How does a binder grip a surface that mixes opposite charges with patches of hydrocarbon? At this site, a helix carried lysines and a glutamate side by side, the neighboring strands offered nonpolar side chains, and the loops presented aspartates. A side chain that suited one spot could be out of place just next door.

The target was a Bacteroidota protein containing a resolvase/invertase-type recombinase catalytic domain, represented by this sequence: MAINKYHQVGEIDNVRCSIVEQSIDSKRAEFLKSVLTLNGYEVVVAQKSDDAFDVGVTDLLFNIQMAIYGRYLKTKEGKVITPEEWKRMA

The binder was a nanobody, which started as: QVQLVESGGGLAKPGGSLRLSCVATGTDFSILYGGWYRQAPGKDRELVAEITRSGRTKYADSVKGRFTISRDDAKNAVYLQMSDLKSEDTAVYYCNIIVFIRRPRGDDISNYWGQGTRVTVSS

Modelled complex:
């Protein structure tokens, strides 16, 4: 089932996390950090190389598909982030 | 905390050159990304040039071959060398820096924007 494919638990910077995205650039990583923090999650960011980062949240039940479809993630202006906007924003 | 100081803007004639500087100051950080954006009156802000930590660059089509972005990690600086300036280059230029900050309570990634420096190219 595609939802289970997006719910991964692992370690980021020696912290057990729900993994949000891996091997992303600094702009995407900063966007994820900002949006997830705004929406009440504790975010962990690890640099894997000069230009690659992993991002997770400490809420081990977090599932990005469920958050997006459930309309729980909002911008600073209070606008709901759609799946299309999630993929384009960075 | 990280603070940015932008400099190098001003008035130039067509065909002239200017060098913009963006210097970041603070403790226990490294620059992951540097970018220069510009906004002309009545227009949206647009990317001009960017450079990653590994040195990969990207330029807007309108400035390729005329502008060069660079970084100096020893000085925590990002530069934009602007050559062969044209009237359409007139805008406010903004430095954008993404930094990785080491902290005892966990590392952080943060975005900073400069306040802008005006570039005017007029005959």
């Amino acid at each position: 089932m595609a939802i289970n494919k997006y719910h991964q638990v692992g370690e980021i910077d020696n912290v057990r996390c729900s993994i949000v995205e891996q091997s992303i650039d600094s702009k995407r990583a900063e966007f994820l950090k900002s949006v997830l923090t705004l929406n009440g999650y504790e975010v962990v960011v690890a640099q894997k190389s000069d230009d690659a980062f992993d991002v997770g949240v400490t809420d081990l039940l977090f599932n990005i598909q469920m958050a997006i479809y459930g309309r729980y993630l909002k911008t600073k202006e209070g606008k709901v982030i759609t799946p299309e906007e999630w993929k384009r924003m960075a | 905390q990280v603070q940015l100081v932008e400099s190098g803007g001003g008035l130039a004639k067509p065909g002239g050159s200017l060098r913009l500087s963006c210097v970041a100051t603070g403790t226990d950080f490294s620059i992951l990304y540097g970018g220069w954006y510009r906004q002309a009156p009545g227009k949206d802000r647009e990317l001009v040039a960017e450079i990653t930590r590994s040195g990969r660059t990207k330029y807007a089509d309108s400035v390729k071959g005329r502008f060069t972005i660079s970084r100096d990690d020893a000085k925590n600086a990002v530069y934009l060398q602007m050559s062969d300036l044209k009237s359409e280059d007139t805008a406010v230029y903004y430095c954008n820096i993404i930094v990785f900050i080491r902290r005892p309570r966990g590392d952080d990634i943060s975005n900073y924007w400069g306040q802008g420096t005006r570039v005017t190219v007029s005959s």

Residues are numbered sequentially along each chain, without an antibody numbering scheme. All structures and binding outcomes were computed, and none was measured. Each round mutated the working design, the best so far, and was compared with it.

We began in the binder's CDR3 with D107S and N111R. D107 sat near the like charge of the target's D13, and N111 rested against the target's E30. The pair was predicted to improve binding and was carried forward. S107 only grazed D13 and V45 on the target, while R111 kept the packing and added a salt bridge to E30. Relieving repulsion and pairing opposite charges could both have helped, but this round could not separate them.

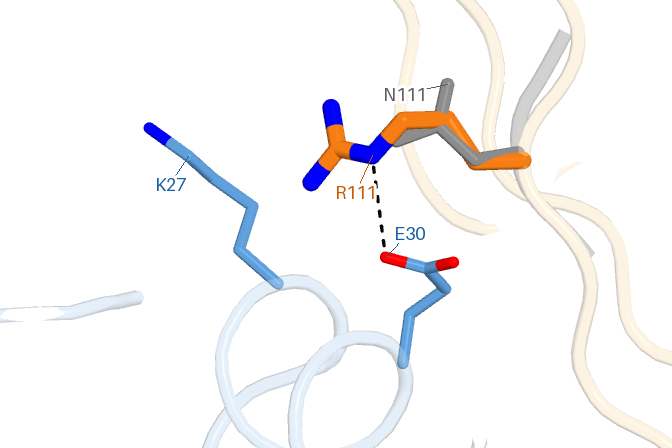
N111R beside the target's K27 and E30, with the old side chain in gray, the new one in orange and target residues in blue. Dashes in these pictures mark polar contacts in a single prediction; a bond that most other predictions lack is treated as absent in the text.

Round two combined I98L and F100Q, also in CDR3. I98 lay against the target's helix at S26, K27 and E30, and F100 against its Q47. Predicted affinity decreased. L98 kept only E30, Q100 merely brushed the target's D13, and the pose shifted: the binder's T52 gained contact with the target's D50, but its Y33 and E50 both lost the target's K27. The original nonpolar shapes may have held the binder in register.

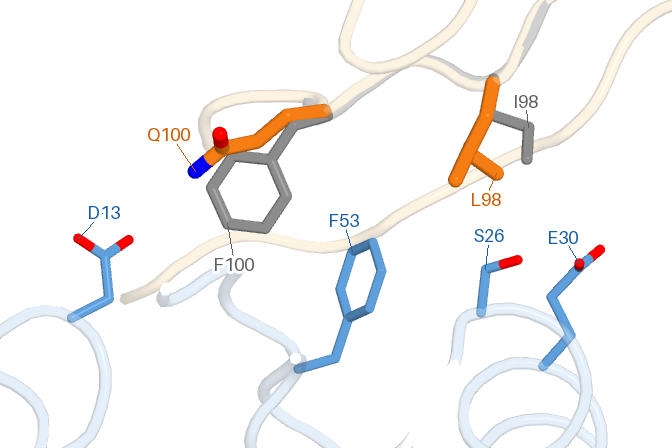
I98L and F100Q with the target's D13, S26, E30 and F53, the old binder laid onto the new pose.

Next came L32I in CDR1 and T52G in CDR2. L32 touched the target's S26 and F53, and T52 hydrogen-bonded to its D51. This variant came out behind in the prediction. I32 kept the same partners, but G52 hardly reached D51, and despite new contacts nearby, the binder's R53 lost a salt bridge to the target's D50 and its S54 lost a backbone hydrogen bond to D51. Glycine, flexible and lacking a hydroxyl, may have loosened CDR2.

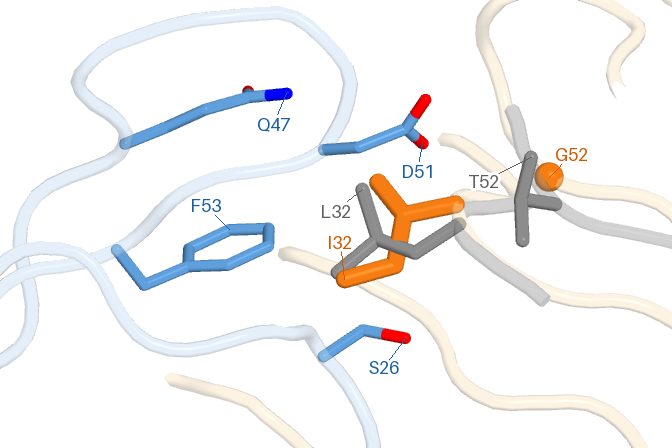
L32I and T52G with the target's S26, Q47, D51 and F53.

Round four paired S54N with D108L. S54 hydrogen-bonded to the target's D51 through both backbone and side chain, and D108, in CDR3, formed a salt bridge with the target's K33. The mutations were predicted to destabilize the complex. N54 only skimmed the target's D50, L108 found no steady partner, and the binder's R53 lost its backbone bond to D51. Either mutation could have been responsible.

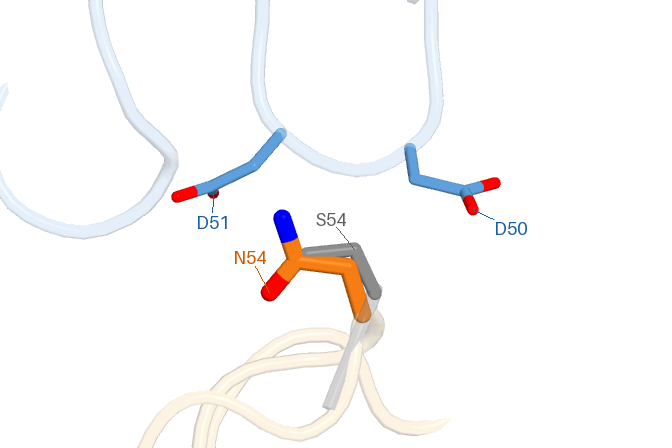
S54N beside the target's D50 and D51.

T52I and D108A followed, replacing the threonine bonded to the target's D51 and the aspartate paired with its K33. Binding was predicted to be impaired. I52 leaned on D51 without a hydrogen bond, A108 made no lasting contact, and the binder's R53 and S54 lost their backbone bonds to D51. A hydrocarbon was plausibly a poor neighbor for a carboxylate, though the alanine's share was unknown.

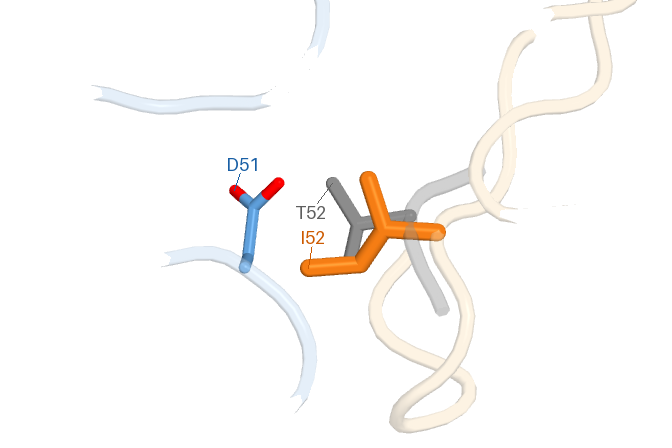
T52I beside the target's D51.

Round six made a single mutation, I98N, at the isoleucine lying across the target's S26, K27 and E30. Predicted affinity fell sharply. The binder could no longer be placed with confidence, so there were no new contacts to interpret. Lysine and glutamate have hydrocarbon stems beneath their charges, and a polar amide probably could not cover them as isoleucine had.

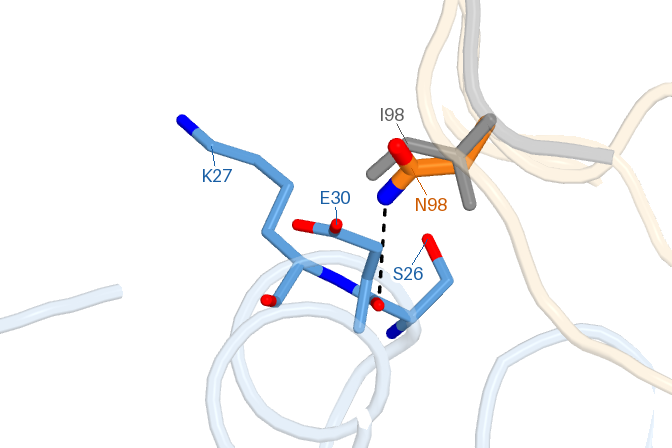
I98N with the target's S26, K27 and E30.

In round seven, T52R and I98V altered the hydrogen-bond partner of the target's D51 and that same isoleucine on the helix. The pair came out far behind in the prediction. R52 pressed against the target's K27, positive against positive, while the binder's R53 and S54 lost their hydrogen bonds to D51. V98 reached only E30, just as leucine had. Charge repulsion and reduced packing probably compounded each other.

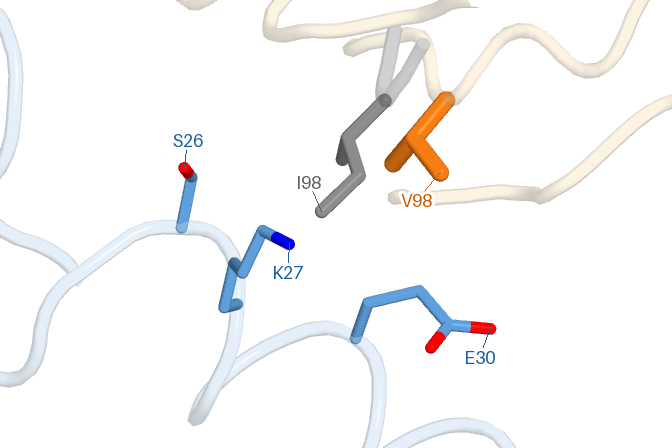
I98V with the target's S26, K27 and E30.

Then came Y33H in CDR1 and I109V in CDR3. Y33 rested on the target's K27, and I109 spanned its S26, A29, E30, K33 and V45. The complex was predicted to be less stable. H33 still met K27, and the binder's S107 gained a hydrogen bond to the target's D13, but V109 retained only E30 and V45. The shorter side chain likely underfilled the space between helix and strand, although the histidine may also have contributed.

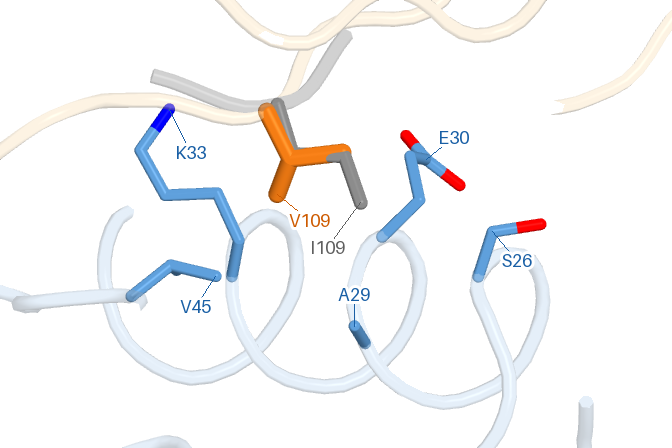
I109V with the target's S26, A29, E30, K33 and V45.

Round nine tried D108T alone, at the aspartate salt-bridged to the target's K33. It was predicted to stabilize the complex and joined the working design. T108 itself scarcely touched the target's K33 and V45, but the binder's F100 now packed on V45, and its S107 hydrogen-bonded to the target's D13 and, backbone to backbone, to V45. Threonine favors extended backbones and may have settled the loop against the strand. Leucine and alanine here had come with CDR2 mutations, so their own effects remained unclear.

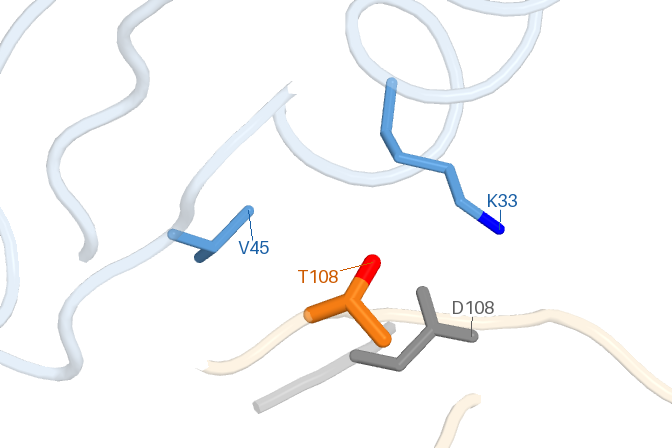
D108T beside the target's K33 and V45.

Round ten combined S54R and R56K in CDR2. Both old residues engaged the target's D51, serine by hydrogen bonds and arginine by a salt bridge. Predicted affinity declined. R54 made only glancing contact with the target's D50, K56 had no steady partner, and the binder's S107 lost its side-chain bond to D13 and its backbone pairing with V45. A positive charge near aspartates was apparently no substitute for well-placed hydrogen bonds.

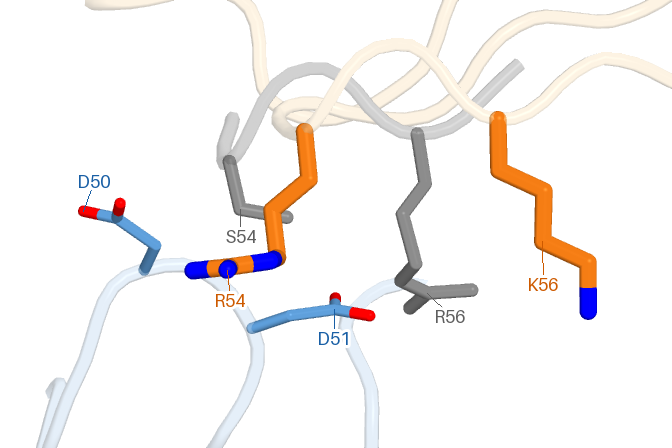
S54R and R56K beside the target's D50 and D51.

R56K was then tested by itself, again replacing the arginine paired with the target's D51. Predicted binding was essentially unchanged, and the working design kept arginine. K56 barely reached D51, so that salt bridge seemed dispensable. This pointed to S54R as the main liability in the previous round.

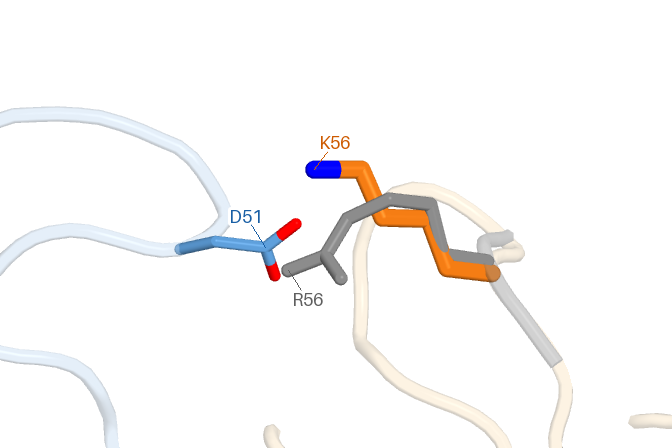
R56K beside the target's D51.

Round twelve introduced S110D in CDR3, where the serine hydrogen-bonded to the target's K33. The variant came out level in the prediction and was not kept. D110 formed a salt bridge with K33, but the attraction may have been offset by the cost of stripping water from the charges.

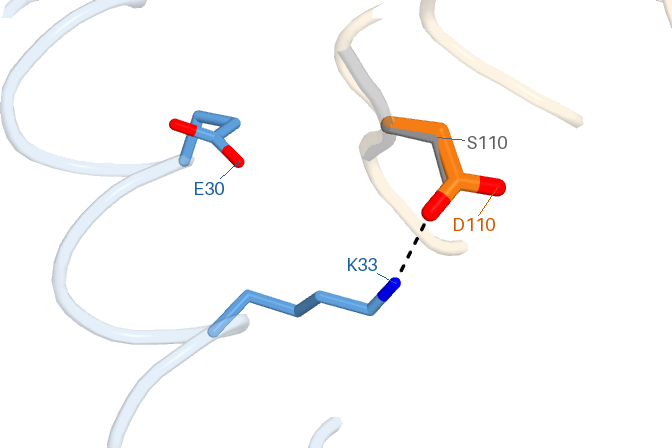
S110D with the target's E30 and K33.

With R111N, the arginine that packed and paired with the target's E30 reverted to the starting residue. This was predicted to impair binding. N111 kept the packing without the salt bridge, and the binder's S110 lost its hydrogen bond to the target's K33. The arginine therefore appeared to contribute in its own right, probably through its charge and reach.

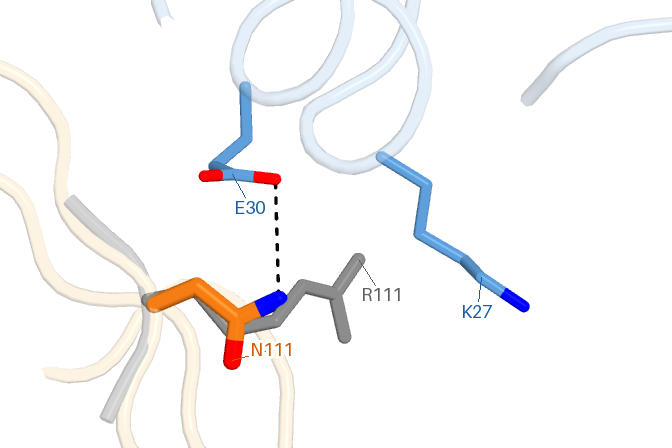
R111N beside the target's K27 and E30.

Round fourteen replaced two serines, through S54P and S107I. S54 bonded to the target's D51, and S107 to its D13 and the backbone of V45. Together they were predicted to destabilize the complex greatly. P54 simply rested on the target's D50 and I107 on V45, while the binder's F100 came away from V45 and Q47. Neither replacement has a hydroxyl, and proline also lacks a backbone NH, so hydrogen bonding probably suffered at both sites.

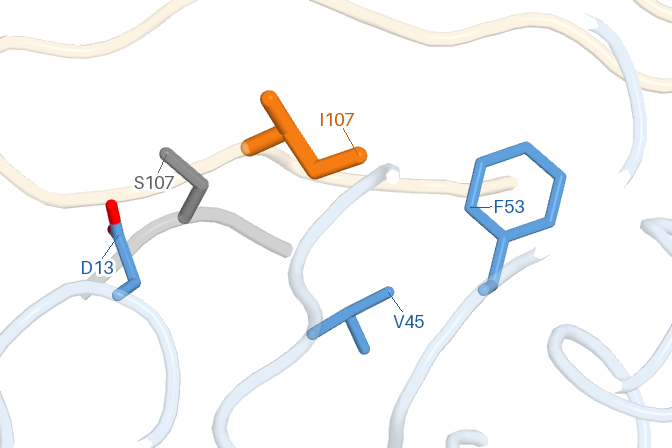
S107I with the target's D13, V45 and F53.

Round fifteen made L32V, shortening the CDR1 leucine that touched the target's S26 and F53. Predicted affinity increased, and the mutation entered the working design. V32 kept both contacts, and the binder's F100 and I109 now reached F53 too, although its R53 lost the salt bridge to the target's D50. The smaller residue may have let CDR3 close around the aromatic ring. Isoleucine here had been tested only alongside T52G, so it offered no clean comparison.

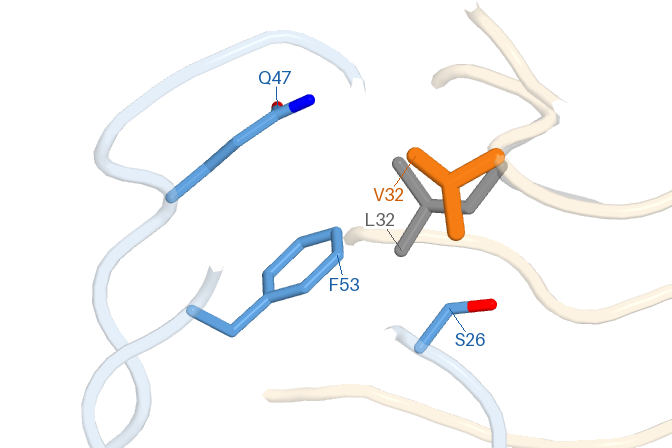
L32V with the target's S26, Q47 and F53.

Round sixteen paired V32L with F100R. V32 sat against the target's S26 and F53, and F100 covered its V45, A46, Q47 and F53. Binding was predicted to be severely impaired. L32 kept only F53, R100 traded the broad packing for a hydrogen bond to Q47, and the binder's I98 and S107 lost contacts too. Restoring leucine presumably undid the previous gain, and arginine probably suited this largely nonpolar patch poorly.

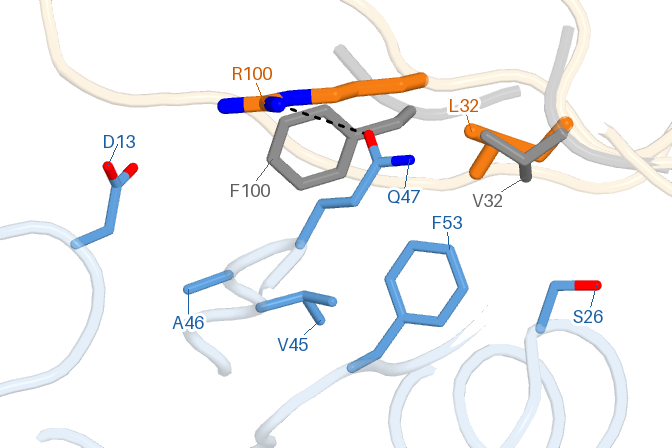
F100R and V32L with the target's D13, S26, V45, A46, Q47 and F53.

The best design overall was the one from round fifteen, carrying L32V, D107S, D108T and N111R. It came out far ahead of the start in the prediction, with a confidently modelled interface.

Its sequence was: QVQLVESGGGLAKPGGSLRLSCVATGTDFSIVYGGWYRQAPGKDRELVAEITRSGRTKYADSVKGRFTISRDDAKNAVYLQMSDLKSEDTAVYYCNIIVFIRRPRGSTISRYWGQGTRVTVSS

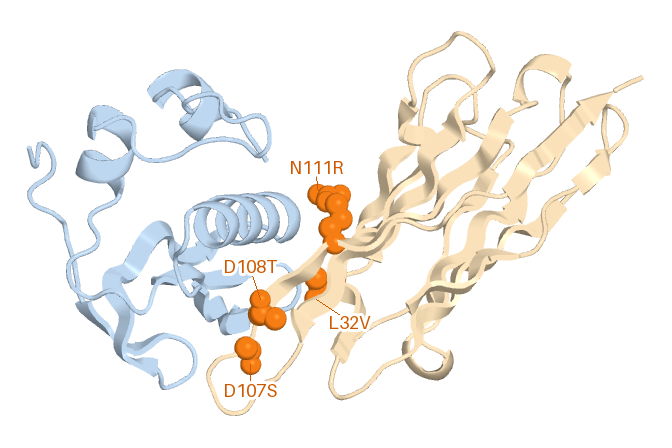
The whole final complex, with the target in pale blue, the binder in pale orange and the side chains that differ from the start as orange spheres.

So what did this target want? The predictions favored a nonpolar center: binder I98 and I109 on the helix, F100 on the strands, and a compact V32 beside the target's F53. Around it they favored small hydroxyl-bearing residues, with binder T52 and S54 bonding to the target's D51, S107 meeting D13 and the backbone of V45, and T108 next to it. Binder R111 supplied a useful charge opposite the target's E30, while Y33 and E50, neither tested alone, flanked the target's K27. Binder positions 56 and 110 tolerated the polar swaps tried.

The clearest thing to avoid was a polar side chain at binder position 98. Combined mutations also argued against shortening or reshaping the isoleucines, replacing F100 with a polar residue, giving up the hydroxyls at 52, 54 and 107, and placing like charges near the target's K27 or D13. Salt bridges had to be judged one at a time, and the predictions were willing to trade some away when packing and backbone hydrogen bonding improved.